# Fitting a helical minibinder to a DUF4440 protein

This site on a DUF4440 domain-containing protein from Halomonadaceae mixes nonpolar side chains with loops rich in charged residues. A binder, here an 84-residue helical miniprotein, must complement both, and any polar group it buries gives up favorable contact with water.

Target sequence: MNDSDLLQHLRHLEVALHQPLTRSDRGRLDELLDDEFLEFGKSGARLTKADILEWLPVERRADTIWSEGYEIARLAEDIALLTYRAAQADDEGNLSAHTLRSSLWIHSARGWRIRFHQGTATEAFRQCTN

Starting binder: QNADLTSAERRQLREALEEAREEFIPAERKGIKPSREELIEMLNLYAMLYPAEEREELRAEIAGSSPDELLKMLERFVYAEDII

Co-folded model of the target and the binder:
């Protein structure tokens, strides 16, 4: 799989993690998260896979997750760094809570699973349509 | 009080909640817990972001919760908003 195909694949998996259907599906979350998953949230929270499995299925979000600008760096045959920008969108499409995001995805016999995620608060940015 | 907020009002409230969240997380790391009254106040503010039907469900859940359950509820809002 070349880098362009891998980018498309991992973007799809990352965007799936943003969707309510995935976030409320503990079994699907368990498949997408590496057992050693770790996240540093934009406010400095340290969150493990157990935390994600406990909190996401019962979250109550008033907004949707918007994301754009996905890029990939393949660090090894089985390790990819995915970067992008994200925000929260209200029902009129206005963005807030802007972040830069990085994810490490790892591949094994179980497929691609997210191993690490970090969000960093940033200034508002212009939306790009593709 | 049960009327839905306008989009502009929701944006203003979300910004205020983001500021409060930035204080809550560091305090929690130091073991400083909100009072029951502070937990209820914050949770009712989060409830205002939702349509009336979902807001009523949240308020019923808040009213039926112990102090430990209220803290977990607030943590879910705070940390889930911080997650991937």
């Amino acid at each position: 799989m070349n880098d362009s195909d891998l980018l498309q694949h991992l973007r799809h998996l990352e965007v799936a993690l943003h969707q309510p259907l995935t976030r409320s599906d503990r079994g699907r979350l368990d498949e997408l998260l590496d057992d050693e998953f770790l996240e540093f949230g934009k406010s400095g929270a340290r969150l493990t896979k157990a935390d994600i499995l406990e909190w996401l299925p019962v979250e109550r979000r008033a907004d949707t997750i918007w994301s754009e600008g996905y890029e990939i760096a393949r660090l090894a045959e089985d390790i990819a760094l995915l970067t992008y920008r994200a925000a929260q969108a209200d029902d009129e499409g206005n963005l807030s809570a802007h972040t830069l995001r990085s994810s490490l995805w790892i591949h094994s016999a179980r497929g691609w699973r997210i191993r690490f995620h970090q969000g960093t608060a940033t200034e508002a940015f212009r939306q790009c349509t593709n | 009080q049960n009327a839905d907020l306008t989009s502009a009002e929701r944006r203003q409230l979300r910004e205020a909640l983001e500021e409060a969240r930035e204080e809550f997380i560091p305090a929690e790391r130091k073991g400083i817990k909100p009072s029951r009254e502070e937990l209820i106040e914050m949770l009712n503010l989060y409830a205002m972001l939702y349509p009336a039907e979902e807001r009523e469900e949240l308020r019923a859940e808040i009213a039926g919760s112990s102090p430990d359950e209220l803290l977990k509820m607030l943590e879910r809002f705070v940390y889930a908003e911080d997650i991937i």

All structures and effects described here come from computation, not experiment. Each trial mutates the baseline, the best design so far. Residues belong to the binder unless marked as the target's.

## Trial 1: R14S + E18K + E81L

Arg14 and Glu18 form salt bridges with target Asp63 and Lys42, respectively, and Glu81 hydrogen-bonds to target Gln88. Compared with the starting baseline, this binder shows a predicted gain in affinity, and the mutations carry forward.

The new side chains make little contact, but Arg21 gains a hydrogen bond to target Ser43. The old polar pairs may have contributed little after the cost of shedding water.

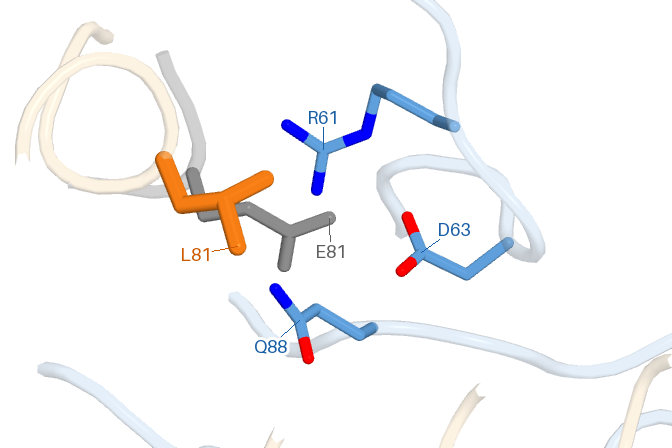
E81L near target Arg61, Asp63 and Gln88, with the old side chain gray, the new one orange and target residues blue. These views use one predicted model apiece and draw its polar contacts as dashes; the text goes by what most predictions agree on, which may be fewer bonds.

## Trial 2: R11K + R21I + A80L

Arg11 contacts target Asp90 and Glu92, Arg21 bonds to target Ser43, and Ala80 rests on target Trp55. The mutations weaken the modelled association, so the baseline stays.

Lys11 keeps the salt bridge to target Glu92, and Leu80 also reaches target Leu47. Ile21 disengages, and its lost hydrogen bond may outweigh the added packing.

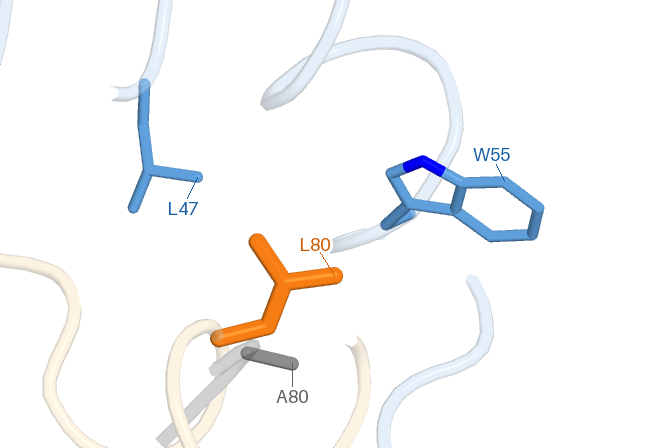
A80L beside target Leu47 and Trp55.

## Trial 3: S7H + R76M + I84H

Ser7 hydrogen-bonds to target Asp91, Arg76 lies against target Trp55, and Ile84 nestles among target Leu17, Phe37 and His117. Predicted binding drops sharply.

The binder shifts. Met76 finds nonpolar contacts, but His7 loses touch and His84 only grazes the target. Histidine is plausibly too polar for the pocket that held isoleucine.

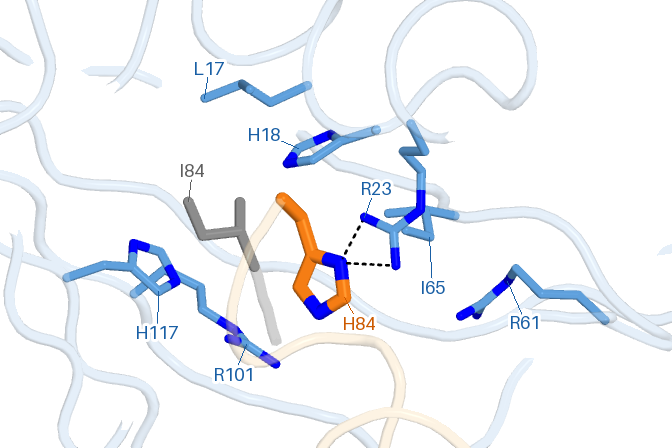
I84H among target Leu17, His18, Arg23 and His117.

## Trial 4: S7T + R10S + Y79H + L81I

Ser7 and Arg10 engage target Asp91, Tyr79 covers target Ala45 and Trp55, and Leu81 skims target Lys42 and Arg61. In the model, these mutations strongly disfavor binding.

No reliable placement emerges, so contacts cannot explain the result. Disturbing polar and aromatic attachments together may be too costly.

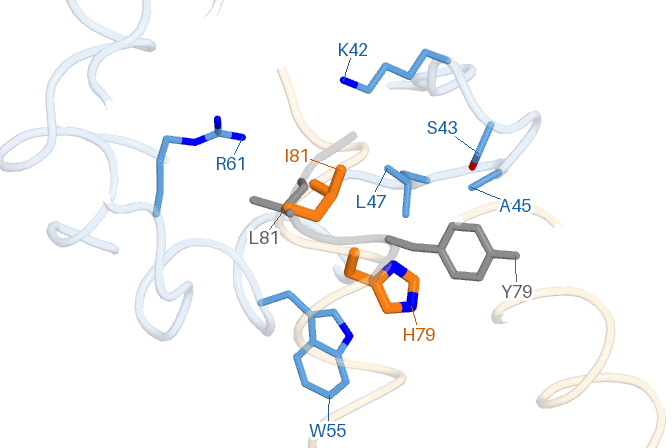
Y79H + L81I near target Lys42, Ala45, Trp55 and Arg61.

## Trial 5: Y46F + A80S + I84F

Tyr46 has no stable partner, Ala80 touches target Trp55, and Ile84, the last residue, occupies its pocket. The computed change in binding is an increase, giving a new baseline.

Phe84 extends its packing to target Leu33 and Ile114, Ser80 hydrogen-bonds to target Trp55, and Phe46 stays unengaged. Better pocket filling and the new bond could both contribute.

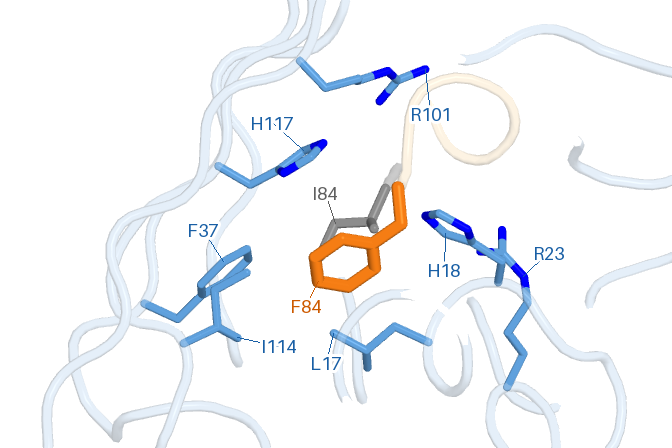
I84F among target Leu17, Phe37, Ile114 and His117.

## Trial 6: S7A + R11I + F77G + S80V

Ser7 and Arg11 hold the target's acidic loop, Asp90 to Glu92, while Phe77 and Ser80 contact target Trp55. The model suggests that this set greatly diminishes binding.

The complex is too uncertain to read. Likely costs are the lost hydrogen-bonding groups and glycine's tendency to loosen a helix.

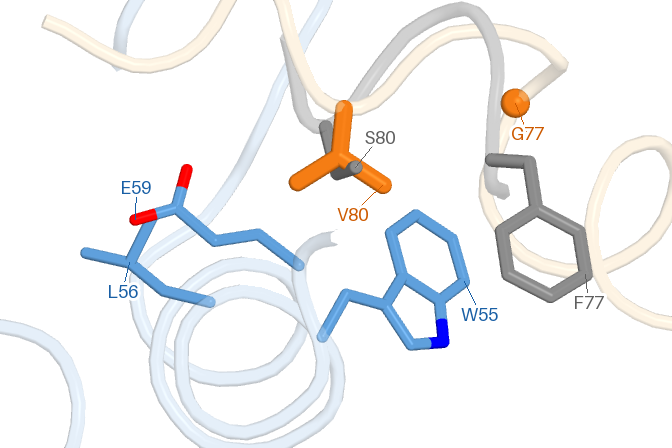
S80V + F77G near target Trp55, Leu56 and Glu59.

## Trial 7: E15K + Y50A + G64A

Glu15 and Gly64 lack lasting contacts; Tyr50 bonds to the backbone of target Val58 and leans on target Arg60. Predicted affinity is essentially unchanged, and the baseline stays.

Ala50 makes little contact, while Phe46 and Phe77 settle against target Arg60. The tyrosine seems dispensable, perhaps because these rings compensate.

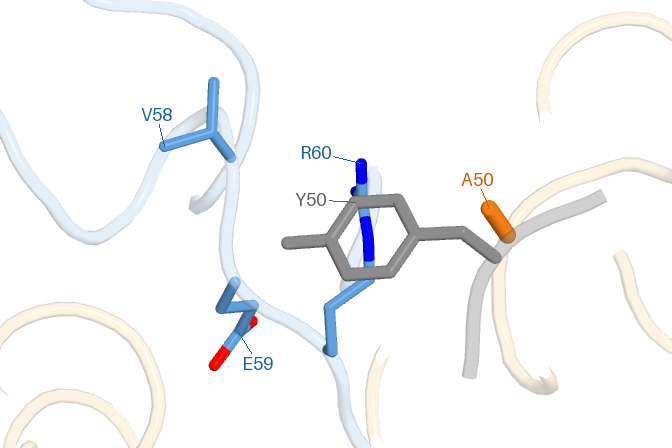
Y50A beside target Val58, Glu59 and Arg60.

## Trial 8: R76M + S80Q + F84L

Arg76 pairs with target Glu54 and, like Ser80, contacts target Trp55; Phe84 fills the pocket. Relative to the baseline, the modelled association becomes much weaker.

The binder moves, Gln80 bonds to target Arg60 and Arg61, and Ser7 and Arg10 release target Asp91. Met76 stays on target Trp55, but Leu84 loses most of the ring's nonpolar contacts, a probable part of the cost.

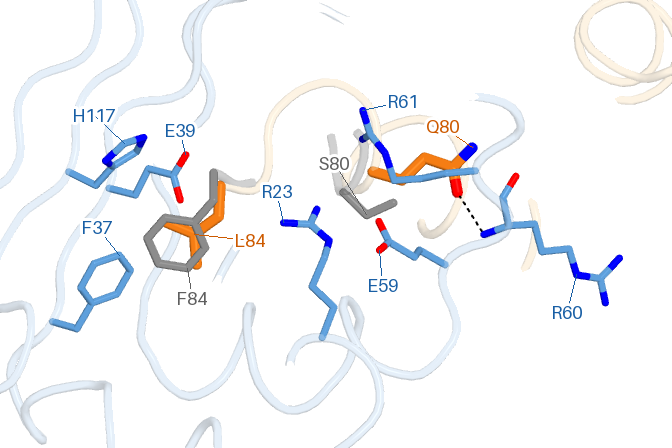
F84L + S80Q with target Phe37, Glu39, Arg60 and His117.

## Trial 9: Q1D + Y50Q + P51E + I83D

Gln1 and Pro51 brush target Arg60, Tyr50 rests on it, and Ile83 sits against target Ile52 and Leu56. Binding falls steeply, according to the model.

No trustworthy arrangement is found. Burying a charged Asp83 against nonpolar side chains would be expensive, though the other mutations may share the blame.

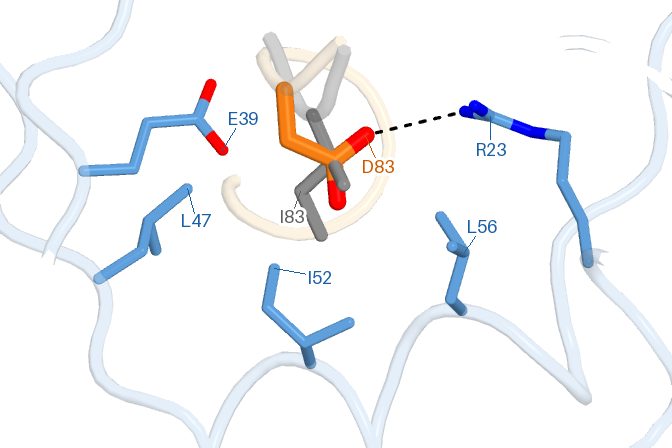
I83D near target Leu47, Ile52 and Leu56.

## Trial 10: P51I + F77A + F84I

Pro51 grazes target Arg60, Phe77 touches target Trp55, and Phe84 sits in the pocket. This combination is predicted to disfavor binding heavily.

Ile51 and Ala77 have no stable partners, and Ile84 misses target Leu33, Phe37 and Ile114. This supports a role for the terminal ring in trial 5.

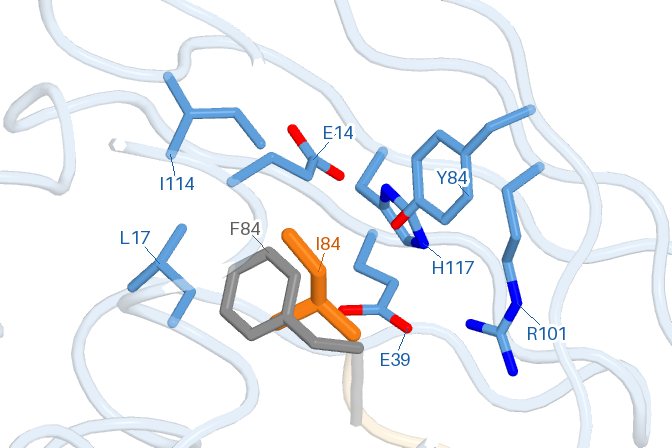
F84I among target Leu17, Glu39, Ile114 and His117.

## Trial 11: L17Q + L45V + Y50A + A63R

Of these residues, only Tyr50 steadily touches the target, at its Val58 and Arg60. The calculation returns an increase in binding, and this design becomes the baseline.

Gln17 hydrogen-bonds to the backbone of target Arg60 and Ala62, Ala50 touches target Arg60, and Val45 and Arg63 remain unengaged. Since Y50A was part of a neutral set earlier, the new amide is the likeliest contributor.

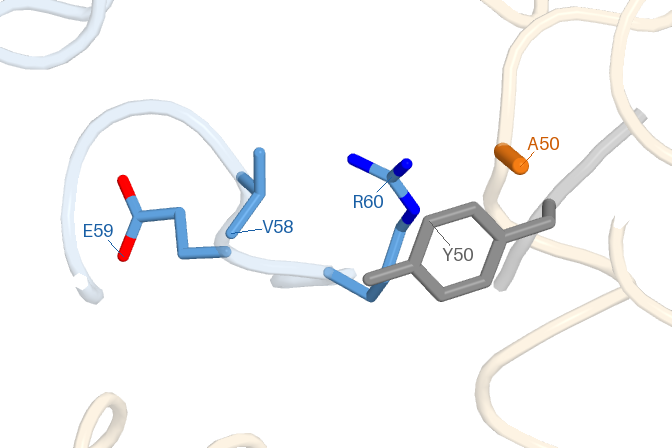
Y50A alongside target Val58, Glu59 and Arg60.

## Trial 12: R29K + F77S + F84V

Arg29 bonds to the backbone of target Ser43, Phe77 now rests on target Arg60, and Phe84 holds the pocket. Judging by the model, binding likely diminishes a great deal.

Lys29 preserves its bond and Ser77 disengages. Val84 moves to target His18, Ile65 and Arg101, apparently too small to fill the ring's space.

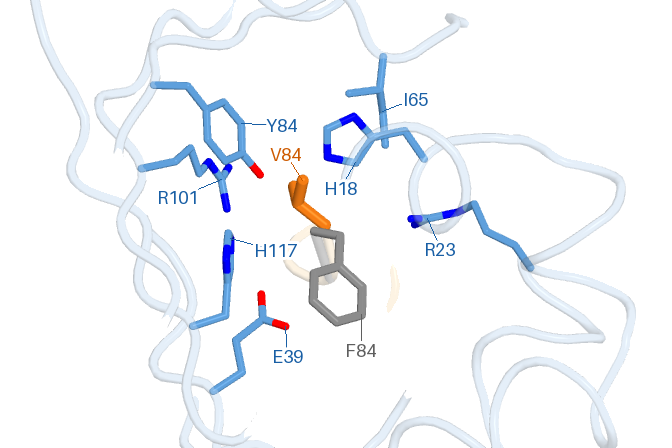
F84V near target His18, Ile65 and Arg101.

## Trial 13: R11Y + I25M + F77L + F84L

Arg11 pairs with target Glu92, Ile25 skims target Ser43, Phe77 meets target Arg60, and Phe84 fills the pocket. Against the baseline, the mutant shows a large predicted loss of affinity.

Met25 gains packing, but Tyr11 loses the salt bridge and Leu77 makes little contact. Leu84 misses target Phe37 and Ile114, again suggesting that an aliphatic side chain replaces this ring poorly.

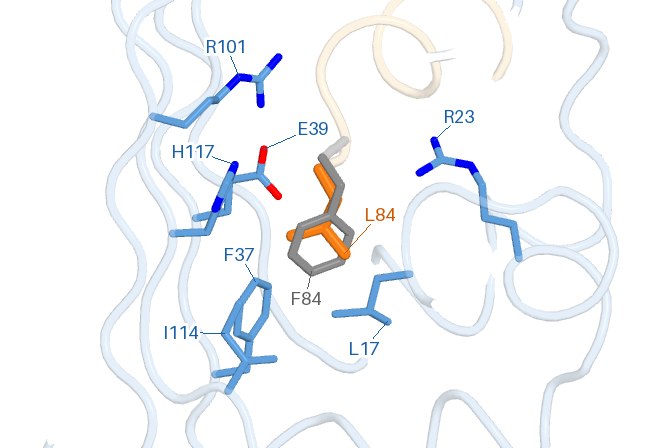
F84L among target Leu17, Phe37, Ile114 and His117.

## Trial 14: Q1V + Q17L + F46M

Gln1 is free, Gln17 bonds to the target backbone, and Phe46 lies against target Arg60. The mutations greatly weaken the computed association.

Val1 stays free, while Leu17 and Met46 only brush target Arg60. Leucine's side chain cannot hydrogen-bond, which strengthens the case for Gln17 without isolating it.

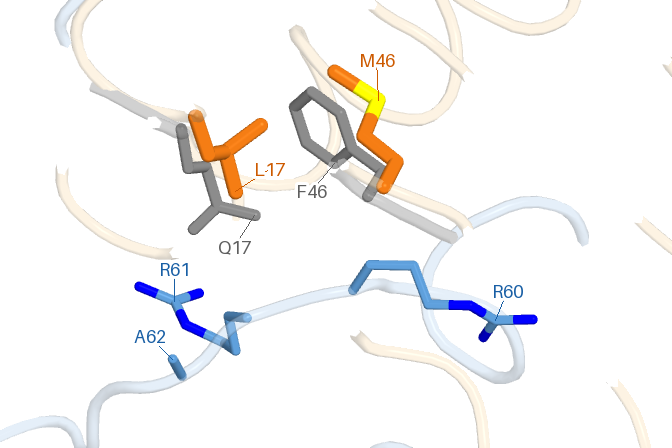
Q17L + F46M beside target Arg60, Arg61 and Ala62.

## Trial 15: A16L + L74A + F77D

Ala16 and Leu74 have no lasting target contacts, and Phe77 touches target Arg60. Predicted binding rises, and the mutations join the baseline.

None of the new residues steadily engages the target, so the effect seems indirect: Arg21 now lies along target Lys42 and bonds to target Ser43. Phe77 appears dispensable, pointing to position 84 as the shared problem in trials 10, 12 and 13.

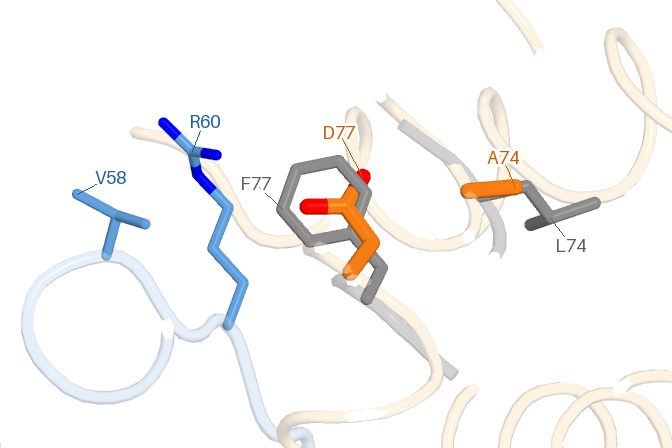
F77D + L74A with target Val58 and Arg60.

## Trial 16: S7K + I83Q + F84W

Ser7 bonds to target Asp91, Ile83 covers target Leu47, Ile52 and Leu56, and Phe84 occupies the pocket. These mutations strongly disfavor modelled binding.

Lys7 trades its bond for packing, while Gln83 and Trp84 make extensive contacts, so contacts alone explain little. Burying a polar amide or crowding the pocket may cost more than it returns.

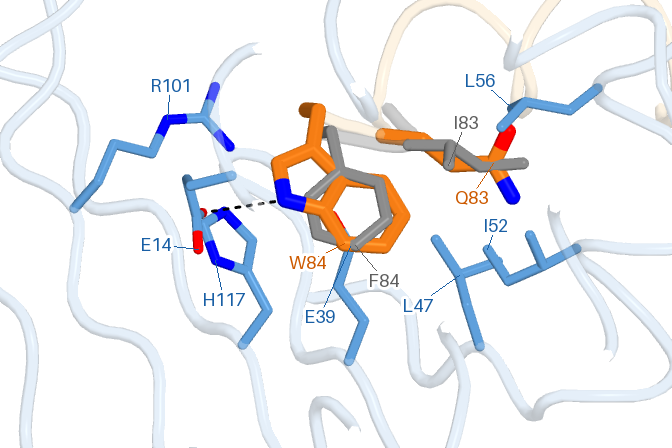
F84W + I83Q among target Glu14, Leu47, Ile52 and His117.

## Trial 17: S7T + S14E + R21V

Ser7 hydrogen-bonds to target Asp91, Ser14 to target Asp63, and Arg21 to target Ser43 and Gln88. The computed result is a decrease in binding.

These bonds vanish, as do those of Gln17. Valine cannot match arginine's reach, and target Asp63 may repel Glu14.

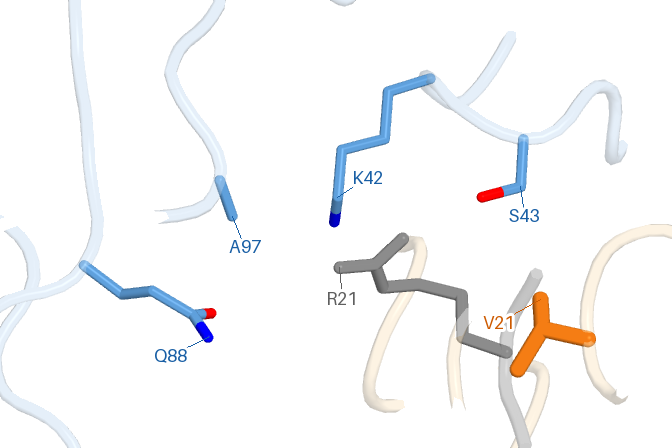
R21V near target Lys42, Ser43 and Gln88.

## Trial 18: R21S + L81Q + D82M

All three original residues contact the target's turn from Gly41 to Ala45, where Asp82 hydrogen-bonds to the backbone and to target Ser43. The model expects greatly diminished binding.

Ser21 disengages, the backbone of Gln81 bonds to target Arg61, and Met82 retains only some packing. A carboxylate suits a cluster of backbone NH groups, so its removal is probably a major cost.

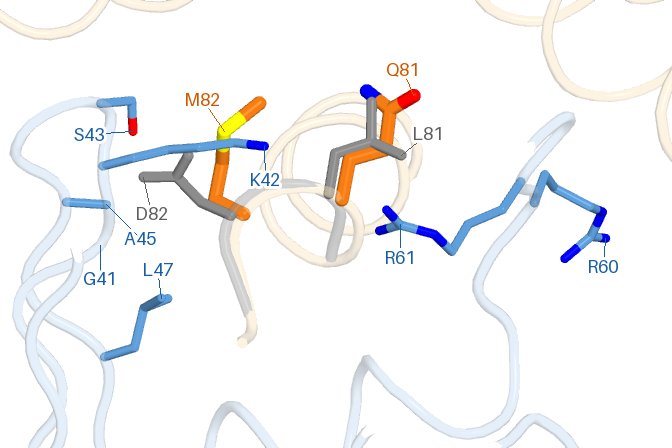
D82M + L81Q beside target Gly41, Lys42, Ser43 and Arg61.

## Trial 19: Q17I + R21S + I25V

Gln17 bonds to target Arg60 and Ala62, Arg21 bonds to target Ser43 and Gln88, and Ile25 covers target Ser43 to Ala45. Compared with the baseline, this binder shows a large loss of predicted affinity.

Ile17 and Ser21 lose contact, and Val25 keeps only target Ser43. The first helix probably loosens its hold on both target segments.

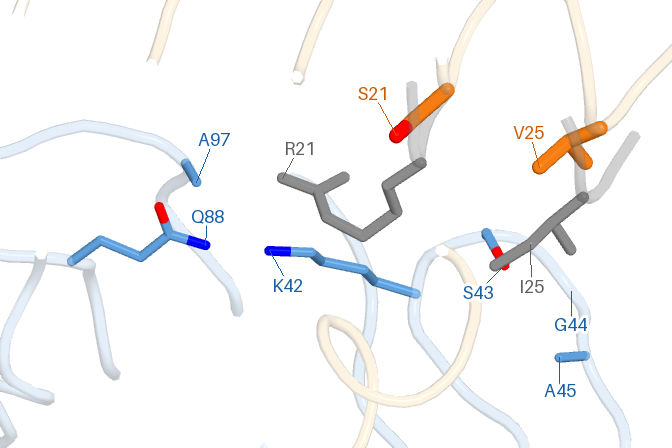
R21S + I25V near target Ser43, Gly44, Ala45 and Gln88.

## What this target wants from a binder

The best design comes from trial 15 and is predicted to bind far better than the start. It combines the mutations of trials 1, 5, 11 and 15.

Final binder: QNADLTSAERRQLSELQKEAREEFIPAERKGIKPSREELIEMLNVFAMLAPAEEREELRAEIRGSSPDELLKMAERDVYSLDIF

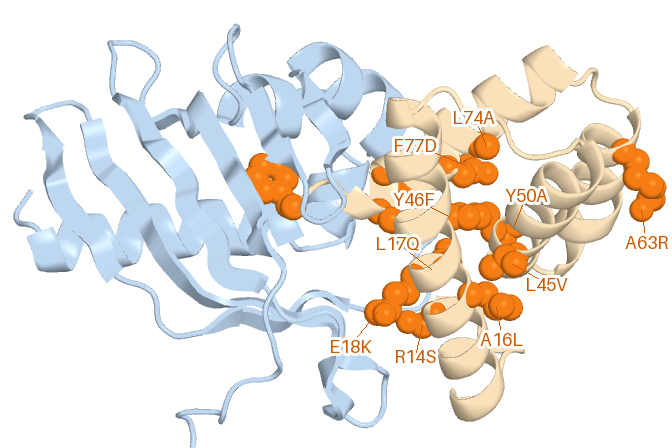
The final complex, with the target pale blue, the binder pale orange and side chains that differ from the start as orange spheres.

Because mutations came in groups, the role of each position is an inference. The predictions favor a C-terminal anchor: Asp82 hydrogen-bonded to the target's Gly41 to Ala45 turn, nonpolar Ile83 on target Leu47, Ile52 and Leu56, and Phe84 among target Leu17, Phe37, Ile114 and His117. Nearby, Arg76, Tyr79 and a small Ser80 lie against target Trp55.

Along the first helix, they favor mostly polar partners: Ser7 and Arg11 for the target's acidic loop, Ser14 for target Asp63, Gln17 for the backbone of target Arg60 and Ala62, and Arg21 for target Ser43 and Gln88. Ile25 adds packing against the turn. Aromatic rings at binder positions 50 and 77 appear unnecessary.

The predictions argue against replacing Phe84 with a smaller, bulkier or more polar residue, making position 83 polar, removing the Asp82 carboxylate, or stripping the long hydrogen-bonding side chains from positions 17 and 21.